Designing an antibody against a Chitinophagaceae response regulator receiver protein

A phenylalanine on a helix, among glutamates and a lysine, is the most distinctive residue of this site on a response regulator receiver protein from Chitinophagaceae. Every structure and binding outcome here comes from computation, with nothing measured.

Target sequence: MENTKIRILALGYNPPIMAVVLRLINSHDNWNGEMASSLEEALFKLSNHSYDVVLLCAGVSSPDETILKQNISAVGPKTRLIRHFGGGSGLLESEIRRGLQQ

Starting antibody Fv: VH: EVQLVESGGDLVKPGGSLKLSCAASGFTFSSSTMSWVRQTPDKRLEWVATIFSGSGSTYYPDTVKGRFTISRDNAKNTLYLQMSSLKSEDTAMYYCTRHELRSGRNRGAFDYWGQGTSVTVSS VL: NIMMTQSPSSLAVSAGEKVTMNCKSSQSYLPNNRILNFLAWYQQKPGQSPKLLIYWVSTRESGVPDRFTGSGSGTDFTLTISSVQTEDLAVYYCHQLLGASSRTFGGGTKLEIK

A model of the two together, with the target as the first chain:
């Protein structure tokens, strides 16, 4: 619909960390975060939903990233793949904002 | 050893309800994505429901959406399928299946299947 | 709707012969092979549950003999058994686990040994 919220799919393999990441994303009124805890889940969600950002959290391997890039380029040409390197809410926010601009 | 043991299959009338269980052992259940797949009398296999481990997101094909609910109890290592508004087309052997979740290799496949529990929906 | 069509529906061969069976997707929800890495083959022997045979198109599951080979790309996939053994009597199913709104199995290929 005409929602202006940025849809963010966060992929990561550590559930406690992902709960924190998801909470931080959803603390922003203009962002809507969803999580995937496996590559399979991420690919399934990308096939069934539109996302503006796919956020790669710690632990996502280079082979997994390669598979995601291939699928993202075909599913949503506007969908951005952004690596989250850790840190607090400020770094997460700047990573996402920077990725959205380029 | 991975074990998946289904139970709760029964003979029910159309419109009825039934809850299936799948007891899991031999792996970290809470980290695994789980599904139900059924085999109809003509031997066709049909995916029925998936519950993802981390998010808990659930997904269904249109044929059962709104009538079936997959759920899990990680403390009991048990997967469930609540079925309602049952139709004769739901007659099948119901298998509990595991997706290998993450070990750096996502197979995208049902890597272990239980022995199944039989559901018959008949007047 | 994604459809997975298998052919032939059945075949009978002598032990030691080569067998090839085919699986084709309808293309509605597999547009560029990005999901093809999750094409799997299952073997179901009489009276048993299905067992994973091949995943990621061509990777054998642990314990699967070398005579089983998966291949293919795009919408067309094959399972080949290079020298059929009597214990290979089964129905073989292909399946695409990930993809659009529909996850479907092929209708199966029944392999009989003469």
């Amino acid at each position: 619909m005409e929602n202006t919220k940025i849809r963010i799919l966060a992929l990561g393999y550590n559930p406690p960390i992902m709960a924190v990441v998801l909470r931080l994303i959803n603390s922003h009124d203009n962002w809507n975060g969803e999580m995937a805890s496996s590559l399979e889940e991420a690919l399934f969600k990308l096939s069934n939903h539109s996302y503006d950002v796919v956020l790669l959290c710690a632990g996502v391997s280079s082979p997994d990233e390669t598979i995601l890039k291939q699928n993202i380029s075909a599913v949503g040409p506007k969908t951005r793949l952004i690596r989250h390197f850790g840190g607090g809410s400020g770094l997460l926010e700047s990573e996402i904002r920077r990725g959205l601009q380029q | 050893e991975v074990q998946l043991v289904e139970s709760g299959g029964d003979l029910v009338k159309p419109g009825g309800s039934l809850k299936l269980s799948c007891a899991a052992s031999g792996f970290t259940f809470s980290s695994s994505t789980m599904s139900w797949v059924r085999q109809t009398p003509d031997k066709r296999l049909e995916w029925v429901a998936t519950i993802f481990s981390g998010s808990g997101s659930t997904y269904y094909p249109d044929t059962v959406k709104g009538r079936f609910t997959i759920s899990r109890d990680n403390a009991k290592n048990t997967l469930y399928l609540q079925m309602s508004s049952l139709k004769s087309e739901d007659t099948a052997m119901y298998y509990c299946t595991r997706h290998e979740l993450r070990s750096g290799r996502n197979r995208g496949a049902f890597d272990y299947w239980g022995q199944g529990t039989s559901v018959t929906v008949s007047s | 709707n994604i459809m997975m069509t298998q052919s032939p529906s059945s075949l009978a061969v002598s032990a030691g012969e080569k067998v090839t069976m085919n699986c084709k997707s309808s293309q509605s929800y597999l547009p560029n092979n990005r999901i093809l890495n999750f094409l799997a083959w299952y073997q179901q022997k009489p009276g048993q549950s299905p067992k994973l045979l091949i995943y990621w198109v061509s990777t054998r599951e642990s314990g699967v003999p070398d005579r089983f080979t998966g291949s293919g790309s795009g919408t067309d996939f094959t399972l080949t058994i290079s020298s059929v053994q009597t214990e290979d009597l089964a129905v073989y199913y292909c399946h695409q686990l990930l993809g659009a709104s529909s996850r479907t199995f092929g209708g199966g290929t029944k392999l009989e040994i003469k």

H: and L: mark the antibody's heavy and light chains, each numbered sequentially, and target residues have no prefix. Each variant is built on and compared with the working design, the best so far.

Variant 1. H:Phe52 in CDR-H2 packs against Glu40, Glu41 and Phe44, while nearby H:Ser57 hydrogen-bonds to Lys45. What follows from H:Phe52Leu with H:Ser57Gly? Prediction: The variant scores far below the starting design and is dropped. No reliable binding pose emerges. Losing a ring and a hydroxyl together may remove too much support, but their effects cannot be separated.

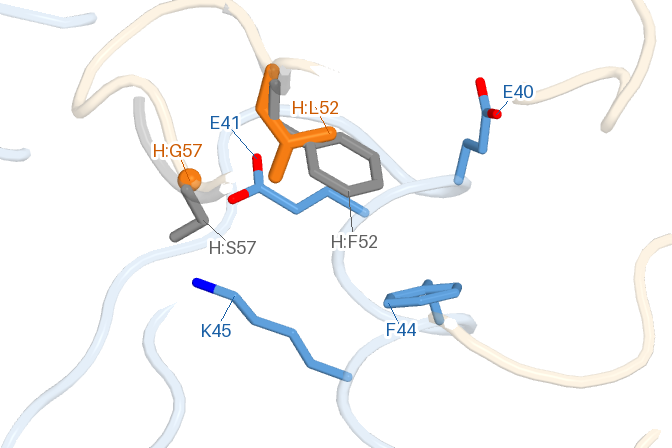
H:Phe52Leu and H:Ser57Gly are overlaid on the earlier pose near Glu40, Glu41, Phe44 and Lys45, with old side chains gray, new ones orange and target residues blue. Throughout, dashed lines are the polar contacts of just the one model drawn; only those that persist from model to model count as bonds in the text.

Variant 2. Also in CDR-H2, H:Thr50 makes no steady target contact and H:Tyr59 rests on Phe44. How do H:Thr50Ile and H:Tyr59Phe fare? Prediction: The pair is expected to enhance affinity, and both enter the working design. H:Ile50 reaches Phe44, while H:Phe59 lies against Phe44, Lys45 and Asn48. A more hydrophobic surround probably suits the target's ring, though neither substitution can be credited alone.

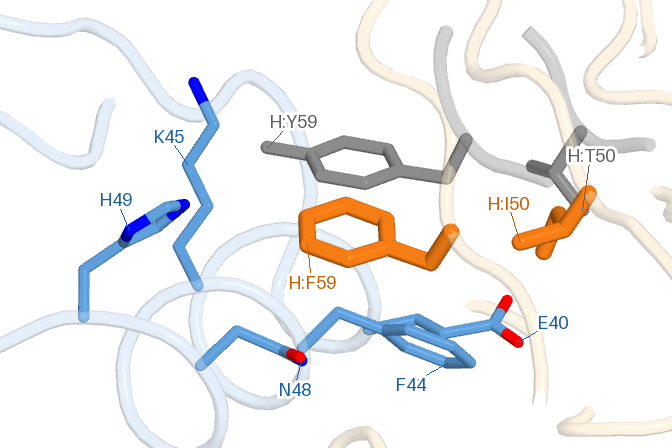
H:Thr50Ile and H:Tyr59Phe are shown with Glu40, Phe44, Lys45, Asn48 and His49.

Variant 3. L:Leu97 in CDR-L3 touches Glu40 and Phe44. What does L:Leu97Phe do? Prediction: The variant comes out about level, so leucine stays. The new ring finds no steady contact, while L:Phe38 picks up Ile67. That gain may offset the loss, or the leucine's contacts may matter little.

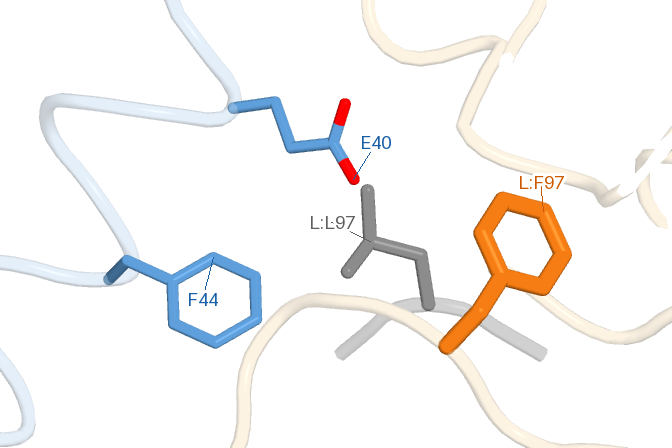
L:Leu97Phe is shown with Glu40 and Phe44.

Variant 4. H:Phe59 spans Phe44, Lys45 and Asn48. What is the effect of H:Phe59Val? Prediction: It underperforms in silico and is set aside. Valine keeps only the Phe44 contact. Although hydrophobic, it appears too short to cover the stretch of helix that a ring can reach.

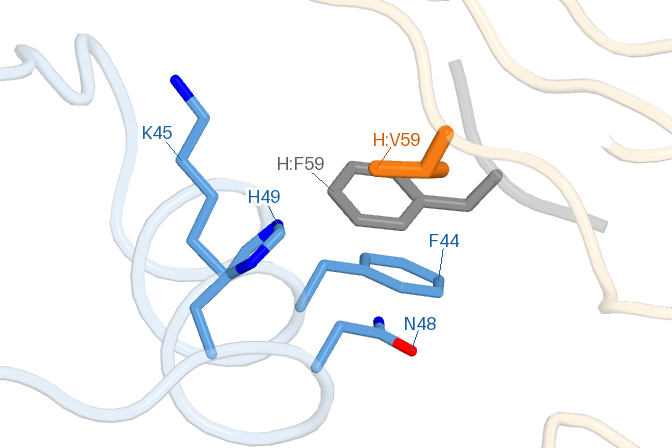
H:Phe59Val is shown with Phe44, Lys45, Asn48 and His49.

Variant 5. H:Ser57 hydrogen-bonds to Lys45. How does H:Ser57Gly fare by itself? Prediction: It is expected to reduce affinity, and serine is retained. Glycine only grazes Glu41 and has no hydroxyl to offer the lysine. The missing bond is the likely cost, perhaps along with a looser loop.

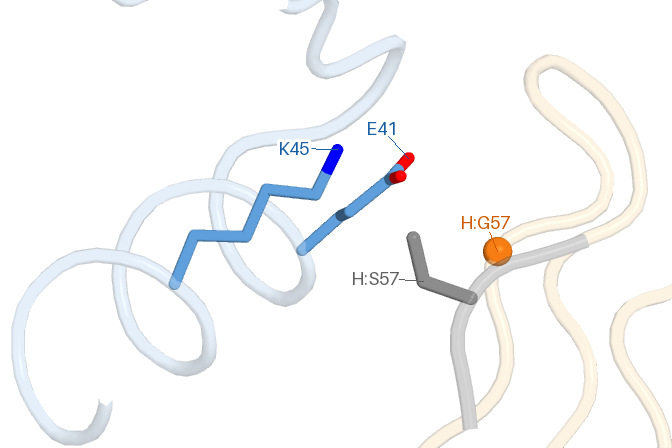
H:Ser57Gly is shown with Glu41 and Lys45.

Variant 6. H:Ile50 and H:Phe59 both meet Phe44. L:Ile35 in CDR-L1 brushes Asn71, and L:Ala100 in CDR-L3 lightly touches Phe44, Ser47 and Asn48. What happens with H:Ile50Thr, H:Phe59Tyr, L:Ile35Leu and L:Ala100Pro? Prediction: The combination falls far behind and is discarded. The model gives no dependable pose. Undoing variant 2 plausibly contributes, but the starting design has a pose with those same heavy-chain residues, so the light-chain changes may also matter in this setting.

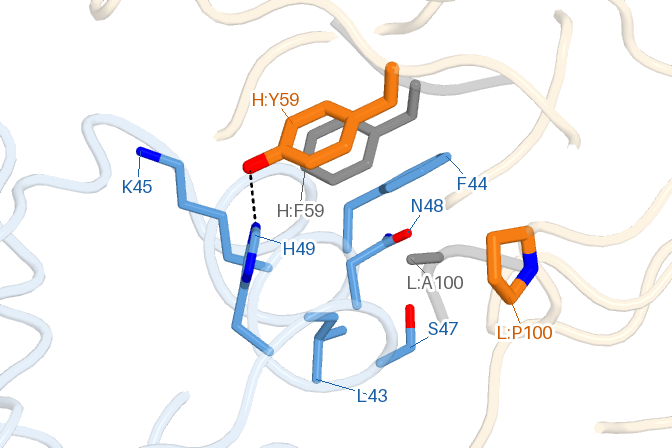
H:Phe59Tyr and L:Ala100Pro are shown with Leu43, Phe44, Lys45, Ser47, Asn48 and His49.

Variant 7. H:Phe52 covers Glu40, Glu41 and Phe44, and L:Phe38 in CDR-L1 sits against Leu39 and Leu43. What comes of H:Phe52Leu with L:Phe38Ile? Prediction: The pair is predicted to be very harmful, and both rings stay. The binding pose is again uncertain. Sharing H:Phe52Leu with variant 1 suggests that a flat ring matters here, although neither variant isolates it.

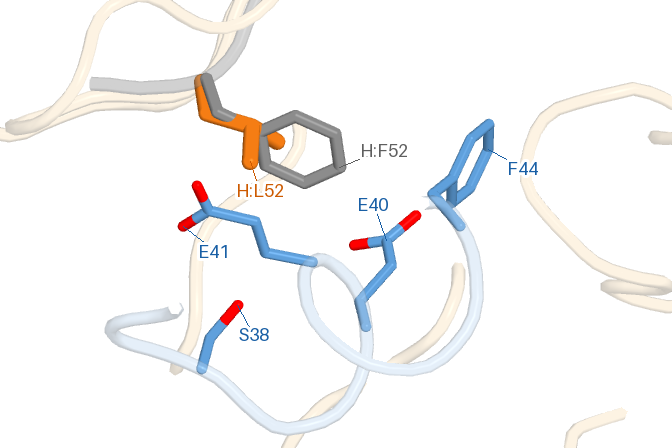
H:Phe52Leu is overlaid on the earlier pose beside Ser38, Glu40, Glu41 and Phe44.

Variant 8. L:Arg34 in CDR-L1 skims Gln70, and L:Ala100 skims Phe44, Ser47 and Asn48. How do L:Arg34Lys and L:Ala100Leu compare? Prediction: Expected affinity is essentially unchanged, and neither is kept. The lysine has no steady partner, while L:Leu100 packs against Val75 and makes a backbone hydrogen bond to Ser47. These contacts do not explain the lack of a gain.

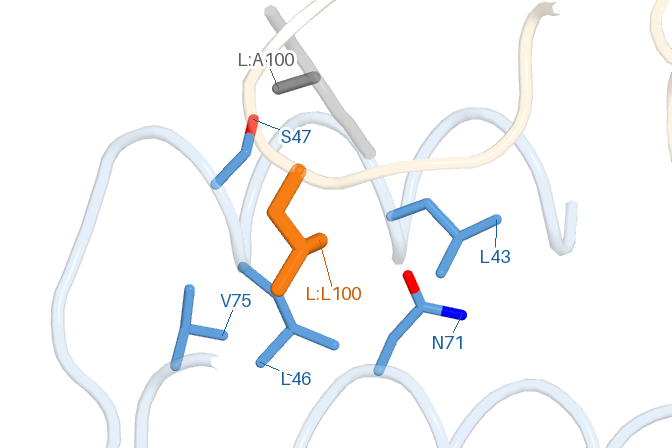
L:Ala100Leu is shown with Leu43, Leu46, Ser47, Asn71 and Val75, with the old binder overlaid on the new pose.

Variant 9. Neither L:Tyr29 in CDR-L1 nor L:Arg103 in CDR-L3 steadily touches the target in the working design. What do L:Tyr29Arg and L:Arg103Gly change? Prediction: They are predicted to be harmless but bring no advantage, so the working design stands. The replacements also lack steady contacts, which probably explains why such different chemistry is tolerated.

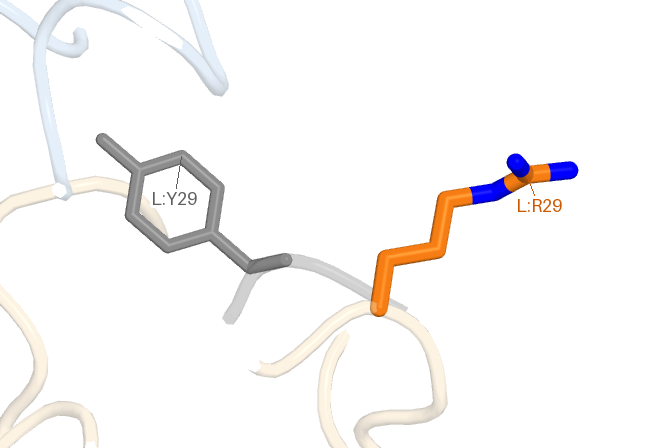
L:Tyr29Arg is shown with the old binder overlaid on the new pose and no target residue close enough to draw.

Variant 10. H:Gly54 in CDR-H2 makes only glancing contact with Ser37. What does H:Gly54Tyr do? Prediction: It outperforms the working design in silico and is carried forward. The tyrosine packs against Pro15. Aromatic faces pair well with proline rings, so this single substitution probably helps by covering surface that glycine cannot reach.

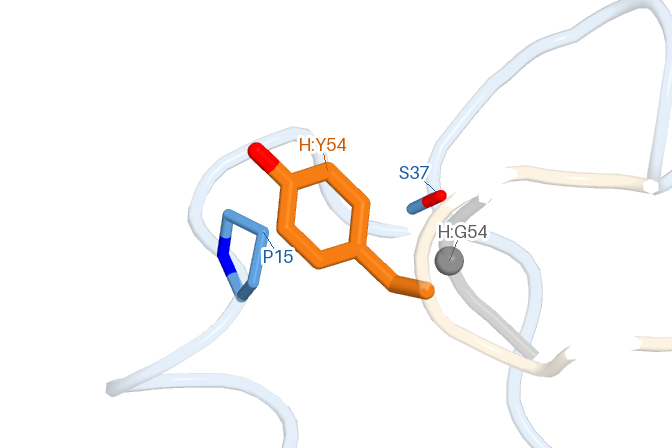
H:Gly54Tyr is shown with Pro15 and Ser37.

Variant 11. H:Tyr54 rests on Pro15, H:Ser55 hydrogen-bonds to Glu41, H:Phe59 spans Phe44, Lys45 and Asn48, and L:Ser101 in CDR-L3 has no steady contact. What follows from H:Tyr54Gly, H:Ser55Thr, H:Phe59Tyr and L:Ser101Thr? Prediction: The set comes out behind and is not adopted. H:Thr55 keeps the Glu41 bond and adds packing with Met35 and Glu41, while L:Thr101 stays unengaged. However, H:Gly54 gives up Pro15, H:Tyr59 loses Asn48, and the bond from H:Ser57 to Lys45 disappears. Given variant 10, removing H:Tyr54 is probably part of the cost.

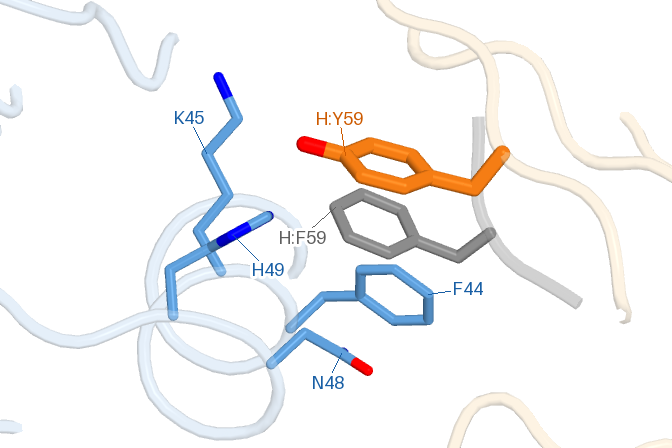
H:Phe59Tyr is shown with Phe44, Lys45, Asn48 and His49.

Variant 12. H:Ser53 in CDR-H2 grazes Ser37, H:Ser55 bonds to Glu41, H:Leu101 in CDR-H3 grazes Ser38, and L:Ala100 now packs against Phe44. How do H:Ser53Pro, H:Ser55Thr, H:Leu101Ser and L:Ala100Pro fare? Prediction: The variant comes out ahead, and all four join the working design. H:Thr55 retains the Glu41 bond while packing against Met35 and Glu41, and H:Ser57 gains its own bond to Glu41. H:Pro53 brushes Ser37 and Glu41, H:Ser101 still grazes Ser38, and L:Pro100 rests on Ser47. Threonine's methyl may fill space and the prolines may stiffen their loops, but the credit belongs to the group.

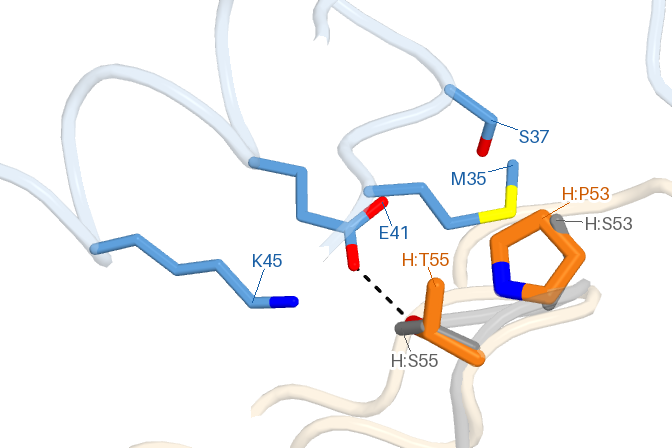
H:Ser55Thr and H:Ser53Pro are shown with Met35, Ser37, Glu41 and Lys45.

Variant 13. H:Phe59 still meets Phe44, Lys45 and Asn48, while L:Val57 in CDR-L2 has no steady contact. What is the effect of H:Phe59Tyr with L:Val57Ala? Prediction: The two designs score about alike, so nothing is carried over. Tyrosine keeps Phe44 and Asn48 but loses Lys45, the alanine remains unengaged, and H:Arg107 gains a salt bridge with Asp64. Either ring seems acceptable at H:59 here, unless the new bridge masks a loss.

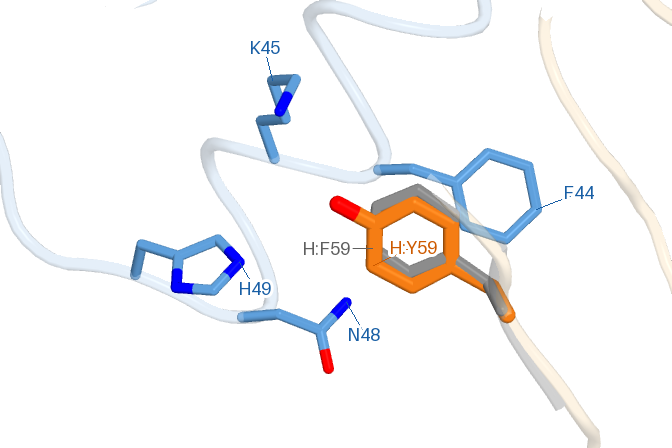
H:Phe59Tyr is shown beside Phe44, Lys45, Asn48 and His49.

Variant 14. L:Leu36 in CDR-L1 lightly touches Ile67. What does L:Leu36Phe do? Prediction: It is predicted to be neutral, and leucine remains. The new ring packs against Ile67, but L:Phe38 loses its contact with that residue. One ring seems simply to take over from the other.

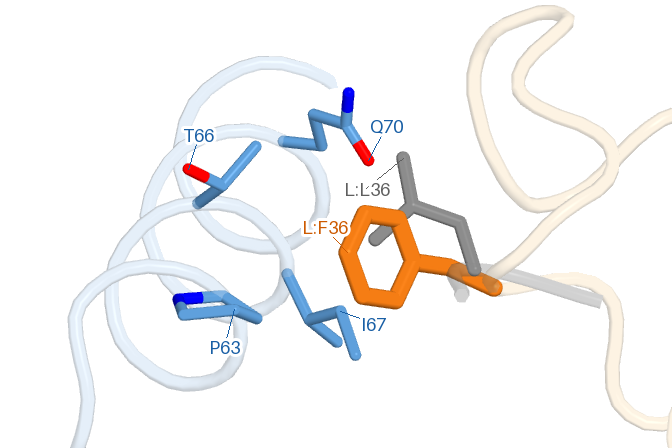
L:Leu36Phe is shown with Pro63, Thr66, Ile67 and Gln70.

Variant 15. H:Ser57 bonds to Glu41 and Lys45, and H:Phe59 lies along Phe44, Lys45 and Asn48. What happens with H:Ser57Val and H:Phe59Val? Prediction: The pair is expected to reduce affinity sharply and is dropped. Both valines touch only Phe44, which loses its contacts with H:Trp47, H:Ile50 and L:Arg103. Consistent with variants 4 and 5, losing the hydroxyl and the ring probably weakens the hold on the helix, and extra nonpolar contact at H:57 does not compensate.

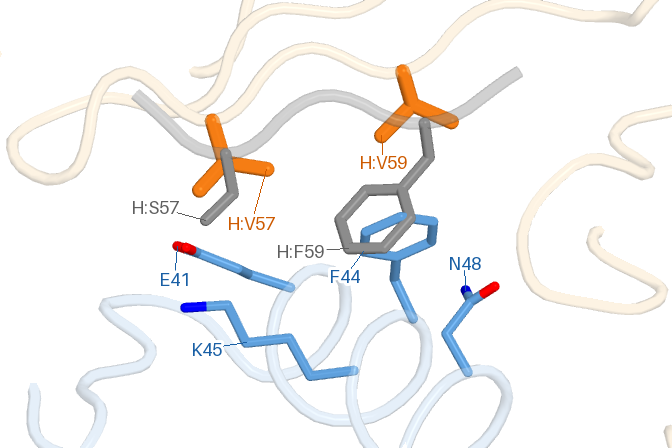
H:Ser57Val and H:Phe59Val are shown with Glu41, Phe44, Lys45 and Asn48.

Variant 16. In CDR-H3, H:Ser101 just reaches Ser38 and H:Asn106 just reaches Glu40. How do H:Ser101Tyr and H:Asn106Leu fare? Prediction: They finish roughly even with the working design and are not retained. The tyrosine finds no steady contact, while the leucine packs against Leu39 and Glu40. Covering a charged residue with a nonpolar side chain may offset what the packing gains.

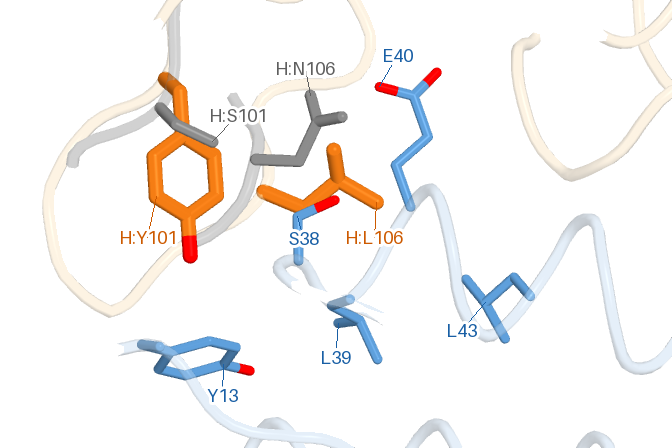
H:Ser101Tyr and H:Asn106Leu are shown with Tyr13, Ser38, Leu39, Glu40 and Leu43.

Variant 17. H:Phe52 packs against Glu40, Glu41 and Phe44. What does H:Phe52Tyr do? Prediction: It scores far below the working design, so phenylalanine stays. Tyrosine keeps the same packing partners and adds a hydrogen bond to Glu40, while L:Phe38 loses Ile67. These contacts do not readily explain so large a drop. The hydroxyl may crowd a snug site or be costly to bury.

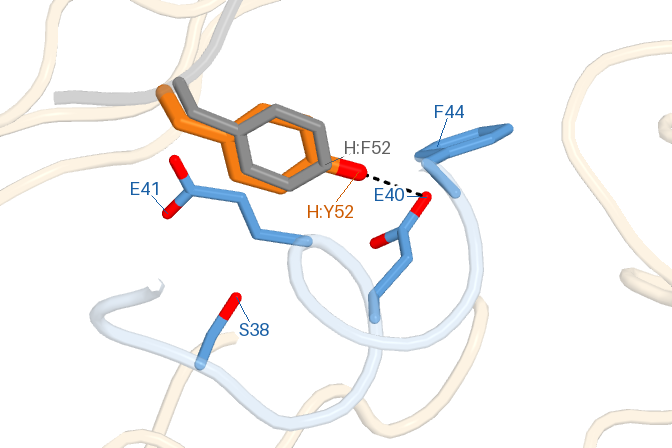
H:Phe52Tyr is shown with Ser38, Glu40, Glu41 and Phe44.

The best design overall is variant 12, which scores far above the start and has a confidently predicted interface. It carries H:Thr50Ile, H:Ser53Pro, H:Gly54Tyr, H:Ser55Thr, H:Tyr59Phe, H:Leu101Ser and L:Ala100Pro.

Final antibody Fv: VH: EVQLVESGGDLVKPGGSLKLSCAASGFTFSSSTMSWVRQTPDKRLEWVAIIFPYTGSTFYPDTVKGRFTISRDNAKNTLYLQMSSLKSEDTAMYYCTRHESRSGRNRGAFDYWGQGTSVTVSS VL: NIMMTQSPSSLAVSAGEKVTMNCKSSQSYLPNNRILNFLAWYQQKPGQSPKLLIYWVSTRESGVPDRFTGSGSGTDFTLTISSVQTEDLAVYYCHQLLGPSSRTFGGGTKLEIK

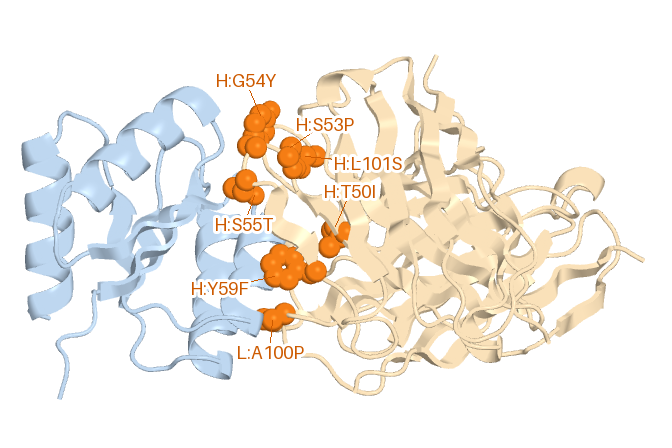
The whole final complex is shown with the target pale blue, the binder pale orange and side chains that differ from the start as orange spheres.

The predictions favor a binder that surrounds Phe44 with hydrophobic side chains, chiefly from CDR-H2, and offers hydrogen bonds to the charged residues beside it. The preferred surround has phenylalanine at H:52, an aromatic ring at H:59 and isoleucine at H:50, joined by framework H:Trp47. Small hydroxyl-bearing residues suit the polar edge, with H:Thr55 bonding to Glu41 and H:Ser57 to both Glu41 and Lys45. Tyrosine at H:54 extends the interface to Pro15.

In the final model, Glu40 also bonds to H:His99 and forms a salt bridge with L:Arg103, though the value of these contacts is not tested in isolation. The light chain adds packing against Glu40, Ser47, Ile67 and Gln70, but several of its positions tolerate change with no predicted gain.

The predictions argue against removing the hydroxyl at H:57, shrinking H:59 to valine, or returning H:54 to glycine. Above all, they favor leaving H:Phe52 alone, since every variant that replaces it falls far behind, even when the replacement adds a hydrogen bond.